Mutating a minibinder against a Cytophagales 2Fe-2S ferredoxin

One arginine stood out at the modelled binding site on this 2Fe-2S ferredoxin from Cytophagales: it sat in a loop and met aspartate, glutamate, phenylalanine and threonine residues of a 64-residue minibinder.

The target sequence: MPQIVIENLFNLRINSTSVHRKVIEIIHENGIDWMHACGKKGRCTTCKIILKSGEENLSPPSKPELDFLKQGRLRAGERLACQAELSSGEIVVRVGKFNKFPHIQYSE

The starting binder: DDYYYYEYNYFHDITFFDKNDNPIFIVTFLGPKYSREAEDFIREMREQFRDVISYYTVIIERIN

Computed backbone of the complex, before any changes:
Amino acid sequence: MPQIVIENLFNLRINSTSVHRKVIEIIHENGIDWMHACGKKGRCTTCKIILKSGEENLSPPSKPELDFLKQGRLRAGERLACQAELSSGEIVVRVGKFNKFPHIQYSE
Amino acid sequence: DDYYYYEYNYFHDITFFDKNDNPIFIVTFLGPKYSREAEDFIREMREQFRDVISYYTVIIERIN
Repeated sequence: MPQIVIENLFNLRINSTSVHRKVIEIIHENGIDWMHACGKKGRCTTCKIILKSGEENLSPPSKPELDFLKQGRLRAGERLACQAELSSGEIVVRVGKFNKFPHIQYSE
Repeated sequence: DDYYYYEYNYFHDITFFDKNDNPIFIVTFLGPKYSREAEDFIREMREQFRDVISYYTVIIERIN
């Protein structure tokens, strides 16, 4: 059963509750607000995750993700939650400093 | 072959600032030179967070 730990949201552990395997879908199905301004299409960086562990459990970077990486709009260890697929295992992620919502209390 | 179908060849680097000139949100959109998605996002964020967002900047850069 796929699991995501959100480190700077008090190490909240969430599980996949549906057939959807995109990281953003797992996050949203567990009732956690996460930016996704381009409709989860990989055309923006609002759904960025900072990956702390579990890269081997994610699908390879998509073409859009590679483009953002090449041009410095994503850094090594960053993925787009709408592009990354988690079918099994665990990842540990953080919300980026400039992607935090003002109305949410984060642990860091 | 350009994987930017439909002439999506521009980054829109958007930064939102508070009244003390501190960046609050920093995001990038990939799209055409005149991106409705980026414009709609800016409008929506300013409406939702009007009590913290003071102003924003957009830098549009063609991707080589």

That arginine was the target's Arg73. Nearby, the binder's second strand made backbone hydrogen bonds to target Arg43, Thr45 and Phe98. Nothing was measured in a lab, so every structure and outcome here was a computed prediction. Each mutant was made from, and compared with, the best design up to that point, which I call the reference.

L30Q likely left the binder neither tighter nor looser than the starting design. This second-strand residue kept its backbone hydrogen bond to target Arg43, while its packing shifted from that arginine to target Phe68. A bond between backbones needs no particular side chain, which may explain the tolerance. Leucine stayed.

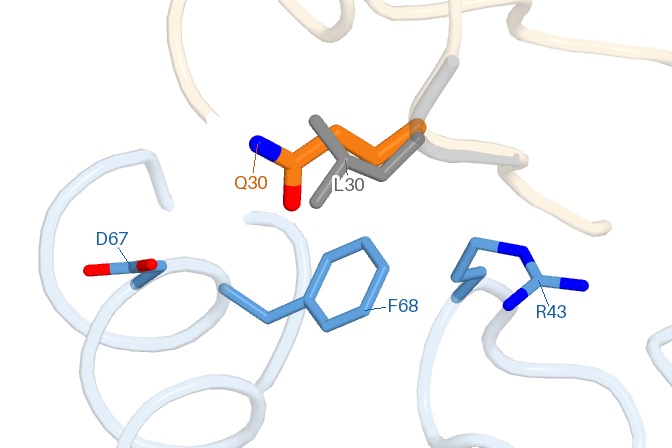
L30Q near target Arg43, Asp67 and Phe68, with the old side chain gray, the new one orange and target residues blue. Only one of the repeated predictions is pictured each time, with dashes for its possible hydrogen bonds; the text counts only contacts that most of the models share.

With F11L in the binder, predicted affinity for the target rose. The first-strand phenylalanine had rested against target Phe68, Gln71 and Arg73. Leucine kept Gln71 and Arg73, and the binder's Leu30 now reached Phe68 instead. A smaller hydrophobic side chain may have let its neighbours settle more comfortably around this patch. The mutant became the reference.

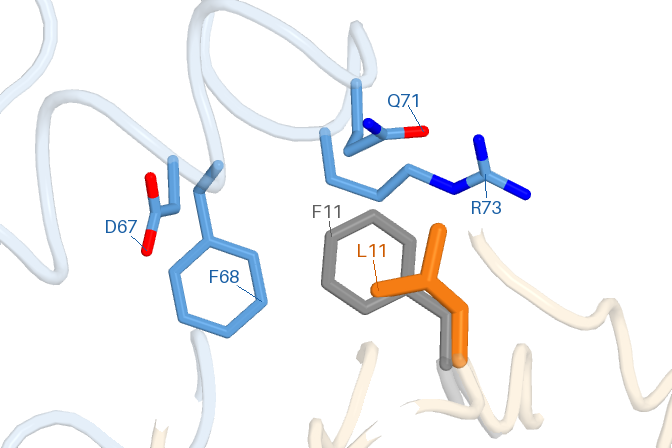
F11L beside target Asp67, Phe68, Gln71 and Arg73.

Swapping in F29Y gave a binder predicted to be weaker. On the second strand, Phe29 had nestled against target Ala37, Cys44 and Thr46. Tyrosine touched Cys38 and Cys44 instead, and the binder's Glu37 lost its own contact with target Cys38. The added hydroxyl probably fitted poorly here and displaced the ring, so Phe29 was retained.

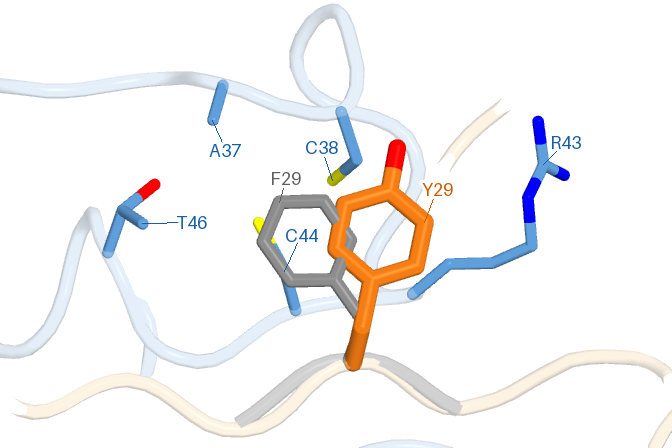
F29Y among target Ala37, Cys38, Arg43, Cys44 and Thr46.

There was reason to expect that Y5M made binding neither stronger nor weaker. Tyr5, in a binder loop, had no consistent contact with the target, and methionine only grazed target Lys63. There was apparently little to gain or lose, and the reference stood.

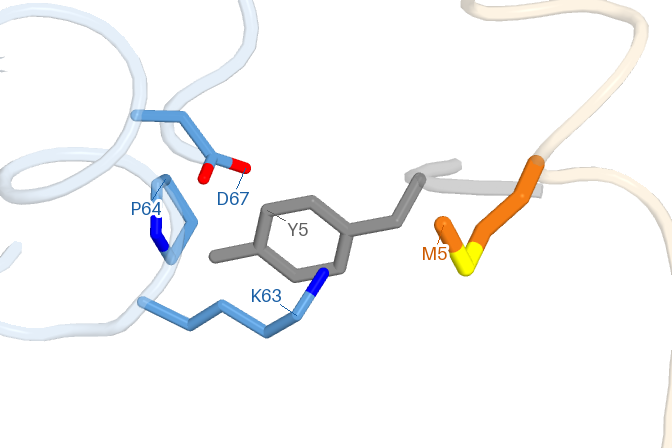
Y5M with target Lys63, Pro64 and Asp67.

F49R likely made the binder looser than the reference. From its loop, Phe49 had leaned against target Phe101, Pro102 and His103. Arginine kept only the proline, and the binder's Val52 lost its contact with that same residue. A flexible, charged chain seemed a poor substitute for a flat aromatic face against this run of rings. The mutation was dropped.

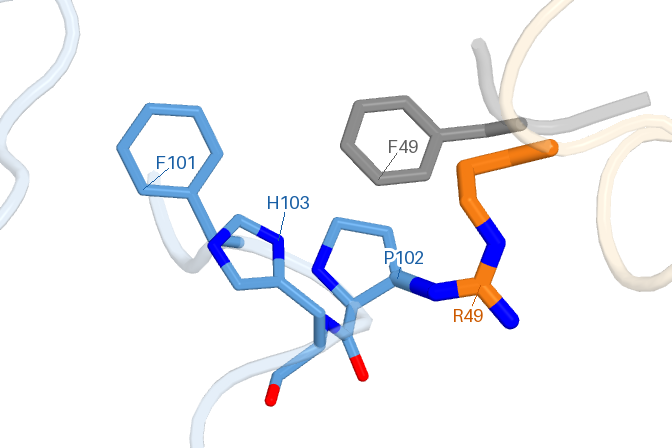
F49R next to target Phe101, Pro102 and His103.

When Y8W went into the binder, computed affinity held. The loop tyrosine had lain against target Arg43, whereas tryptophan found no lasting partner. Losing that contact at no evident cost suggested that it contributed little. Tyr8 remained in the reference.

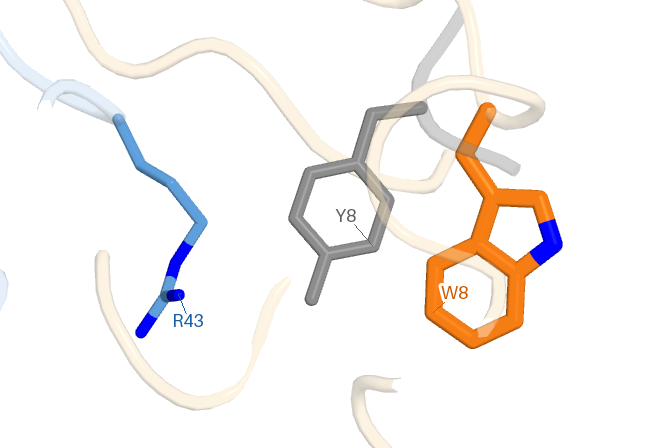
Y8W and target Arg43.

With Y5L swapped in, the mutant was predicted to bind much like the reference. Neither tyrosine nor leucine engaged the target reliably from this loop position. As with methionine earlier, the side chain appeared too peripheral to matter, and the mutation was not kept.

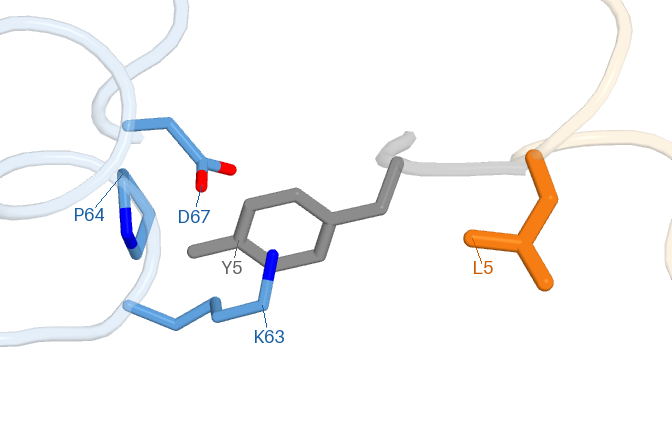
Y5L shown with target Lys63, Pro64 and Asp67.

T28M was expected to make binding far weaker. Thr28, on the second strand, had hydrogen-bonded through the backbone to target Thr45 while fitting against target Phe68 and Arg73. Methionine preserved the hydrogen bonds and the Arg73 contact, but pressed on Thr45 in place of Phe68. Elsewhere, binder Leu11 lost target Gln71 and binder Val52 lost target Pro102, although binder Phe29 picked up target Cys38. Such scattered changes suggested that the longer side chain did not fit and shifted the binder on the surface. Threonine stayed.

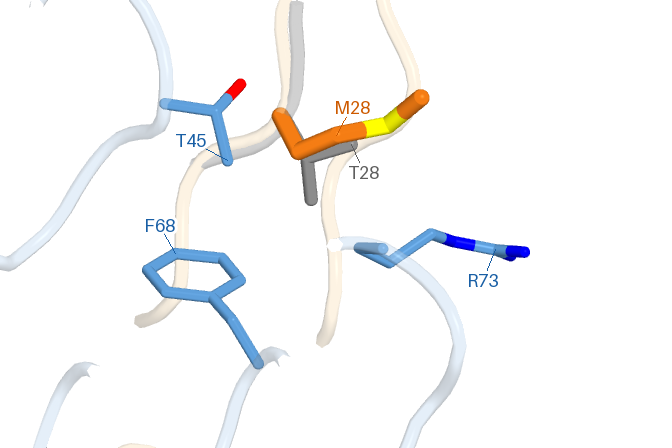
T28M amid target Thr45, Phe68 and Arg73.

F49Y likely made the binder tighter than the reference. Tyrosine still lay against target Phe101 and Pro102, and it formed a hydrogen bond to target His103, where phenylalanine had offered only packing. Taken with the arginine result, this suggested that the loop position benefited from a polar group provided the aromatic ring remained. The reference became F11L+F49Y.

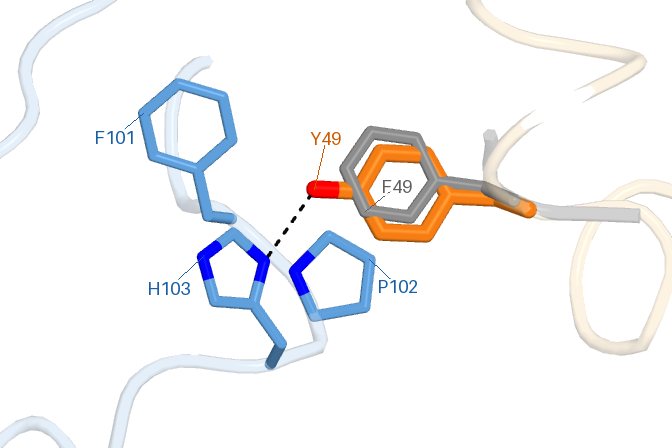
F49Y alongside target Phe101, Pro102 and His103.

Putting F16I into the binder raised its modelled affinity. Neither side chain at this first-strand position had a stable contact with the target, so direct contacts did not explain the gain. Elsewhere, binder Phe41 gained target Met35, and binder Tyr49 traded packing against target Phe101 for packing against His103. An adjustment within the binder's own fold was one possible cause. The mutation was carried forward, making the reference F11L+F16I+F49Y.

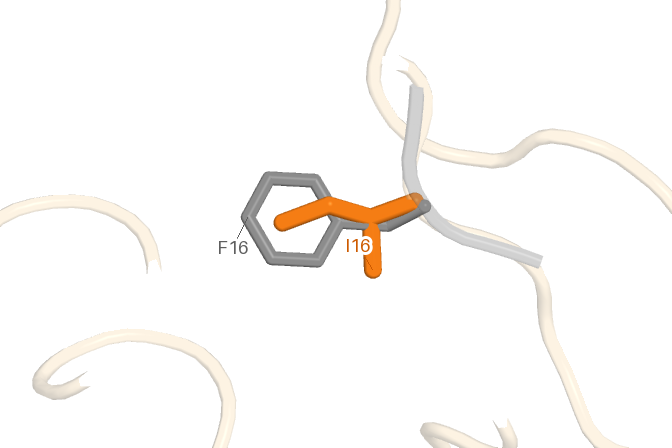
F16I, with no target residue close enough to be drawn.

Swapping in F25L left predicted binding about level with the reference. Phe25, on the second strand, had touched target Met35 and Pro102. Leucine held Met35 and reached target Asn99, while the binder's Val52 took up the contact with Pro102. That redistribution may have made up for the missing ring, but the reference kept phenylalanine.

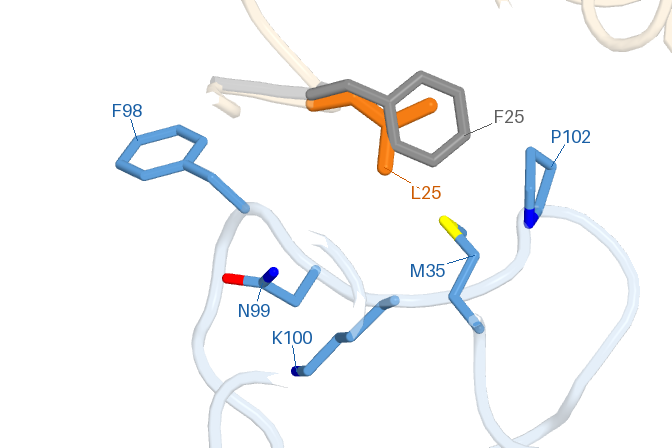
F25L with target Met35, Phe98, Asn99, Lys100 and Pro102.

The expectation for E61K was binding neither stronger nor weaker. Glu61, on the third strand, had formed a salt bridge with target Arg73, and lysine put a positive charge near that arginine instead. This would ordinarily be unfavourable, so the contacts did not account for the outcome. Perhaps the bridge was exposed to water and worth little. Glutamate was retained.

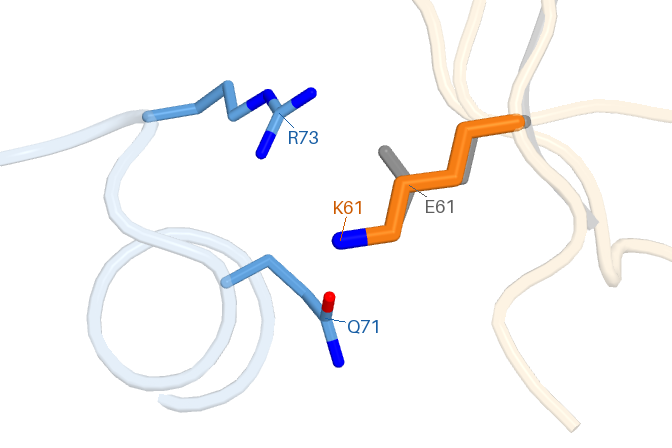
E61K near target Gln71 and Arg73.

I24V likely neither tightened nor loosened the binder. The second-strand isoleucine had only brushed target Lys97, Phe98, Asn99 and Pro102, and valine brushed the same residues apart from Asn99. Trimming a carbon from such a lightly engaged side chain presumably changed little, and the reference stayed as it was.

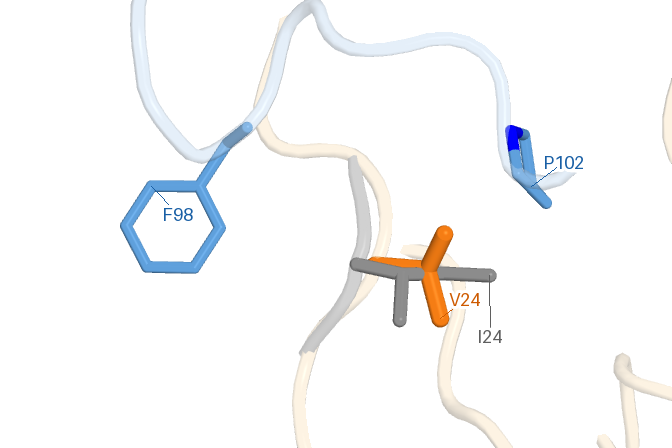
I24V beside target Phe98 and Pro102.

When L11K was introduced, predicted affinity held steady. Leucine had rested on target Gln71 and Arg73. Lysine kept the Gln71 contact and added a hydrogen bond to it, but brought its positive charge close to Arg73. The binder's Glu61 lost its salt bridge to that arginine, and binder Phe29 lost target Thr46. In return, binder Leu30 gained packing against target Asp67, as did binder Glu37 against target Arg43. The gains and losses may have cancelled, and Leu11 stayed.

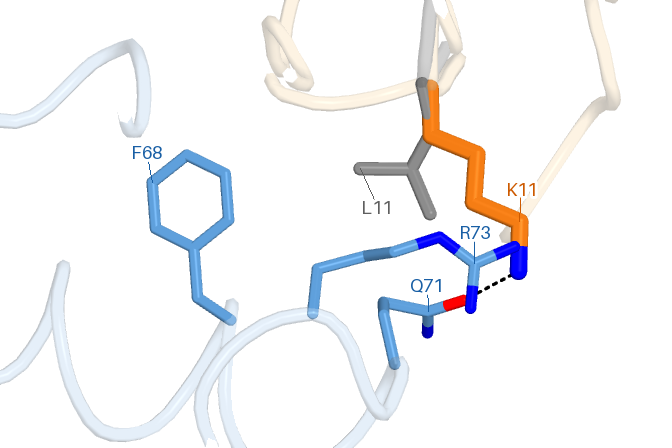
L11K next to target Phe68, Gln71 and Arg73.

With E37D swapped in, the binder was computed to bind about as well as the reference. From the first helix, Glu37 had touched target Cys38 and formed a salt bridge with target Arg43. The shorter aspartate scarcely reached either, which suggested that this salt bridge was dispensable too. The mutation was not adopted.

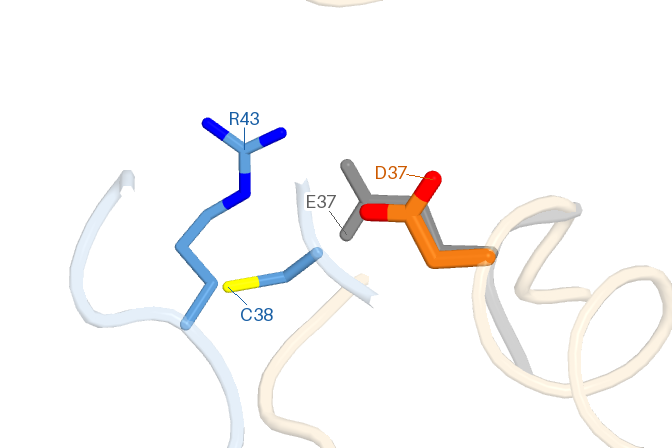
E37D with target Cys38 and Arg43.

There was reason to expect that F41V made binding much weaker. Phe41, also on the first helix, had spanned target Met35, Ala37 and Thr46. Valine reached only Ala37, and the binder's Phe29 lost target Thr46 as well. The small branched side chain probably left a gap in a hydrophobic cluster, and valine's low preference for helices may have added to the cost. Phe41 was kept.

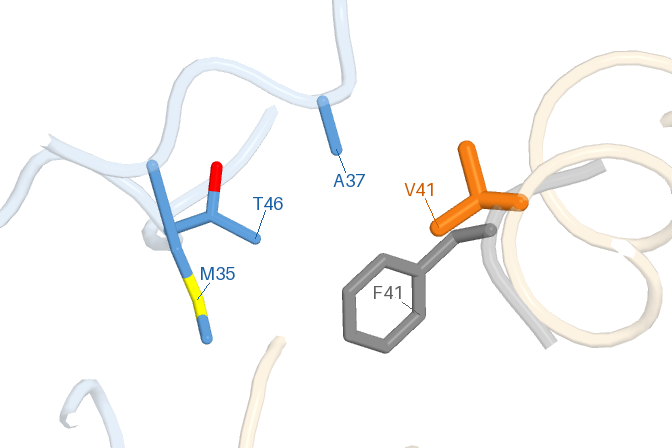
F41V facing target Met35, Ala37 and Thr46.

The best design overall was F11L+F16I+F49Y. It was predicted to bind far better than the starting binder, and its interface was modelled with confidence.

Its sequence: DDYYYYEYNYLHDITIFDKNDNPIFIVTFLGPKYSREAEDFIREMREQYRDVISYYTVIIERIN

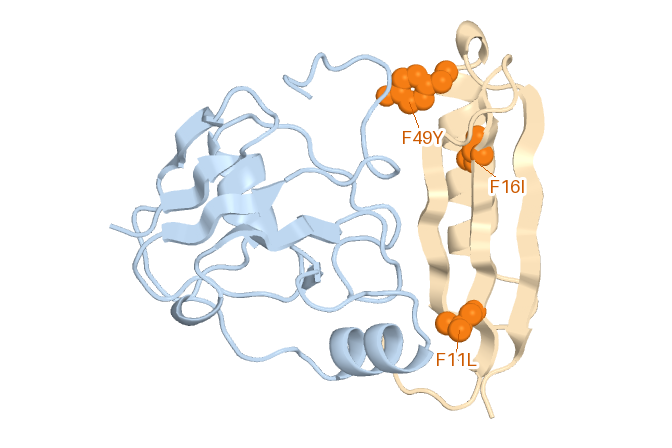
The whole final complex, with the target pale blue, the binder pale orange and the side chains of F11L+F16I+F49Y as orange spheres.

The predictions favored a binder that laid its second strand along the target's loops, with binder Ile26, Thr28 and Leu30 making backbone hydrogen bonds to target Phe98, Thr45 and Arg43, respectively. Around that strand, they favored a compact threonine at binder position 28 and phenylalanines at 29 and 41, covering the patch around target Ala37 and Thr46. Binder position 49 did best with an aromatic ring that could also hydrogen-bond to target His103. At binder position 11, leucine did better than phenylalanine and lysine did about as well as leucine, while isoleucine at 16 helped from outside the interface.

What the predictions argued against was a long side chain at binder position 28, a hydroxyl on the ring at 29, a small residue at 41 and arginine in place of the ring at 49. The mutations tried at binder positions 5, 8, 24, 25 and 30 made little difference, and the salt bridges from binder Glu37 and Glu61 could each be given up singly. For predicted binding to this site, close side-chain fit appeared to matter more than those charge pairs.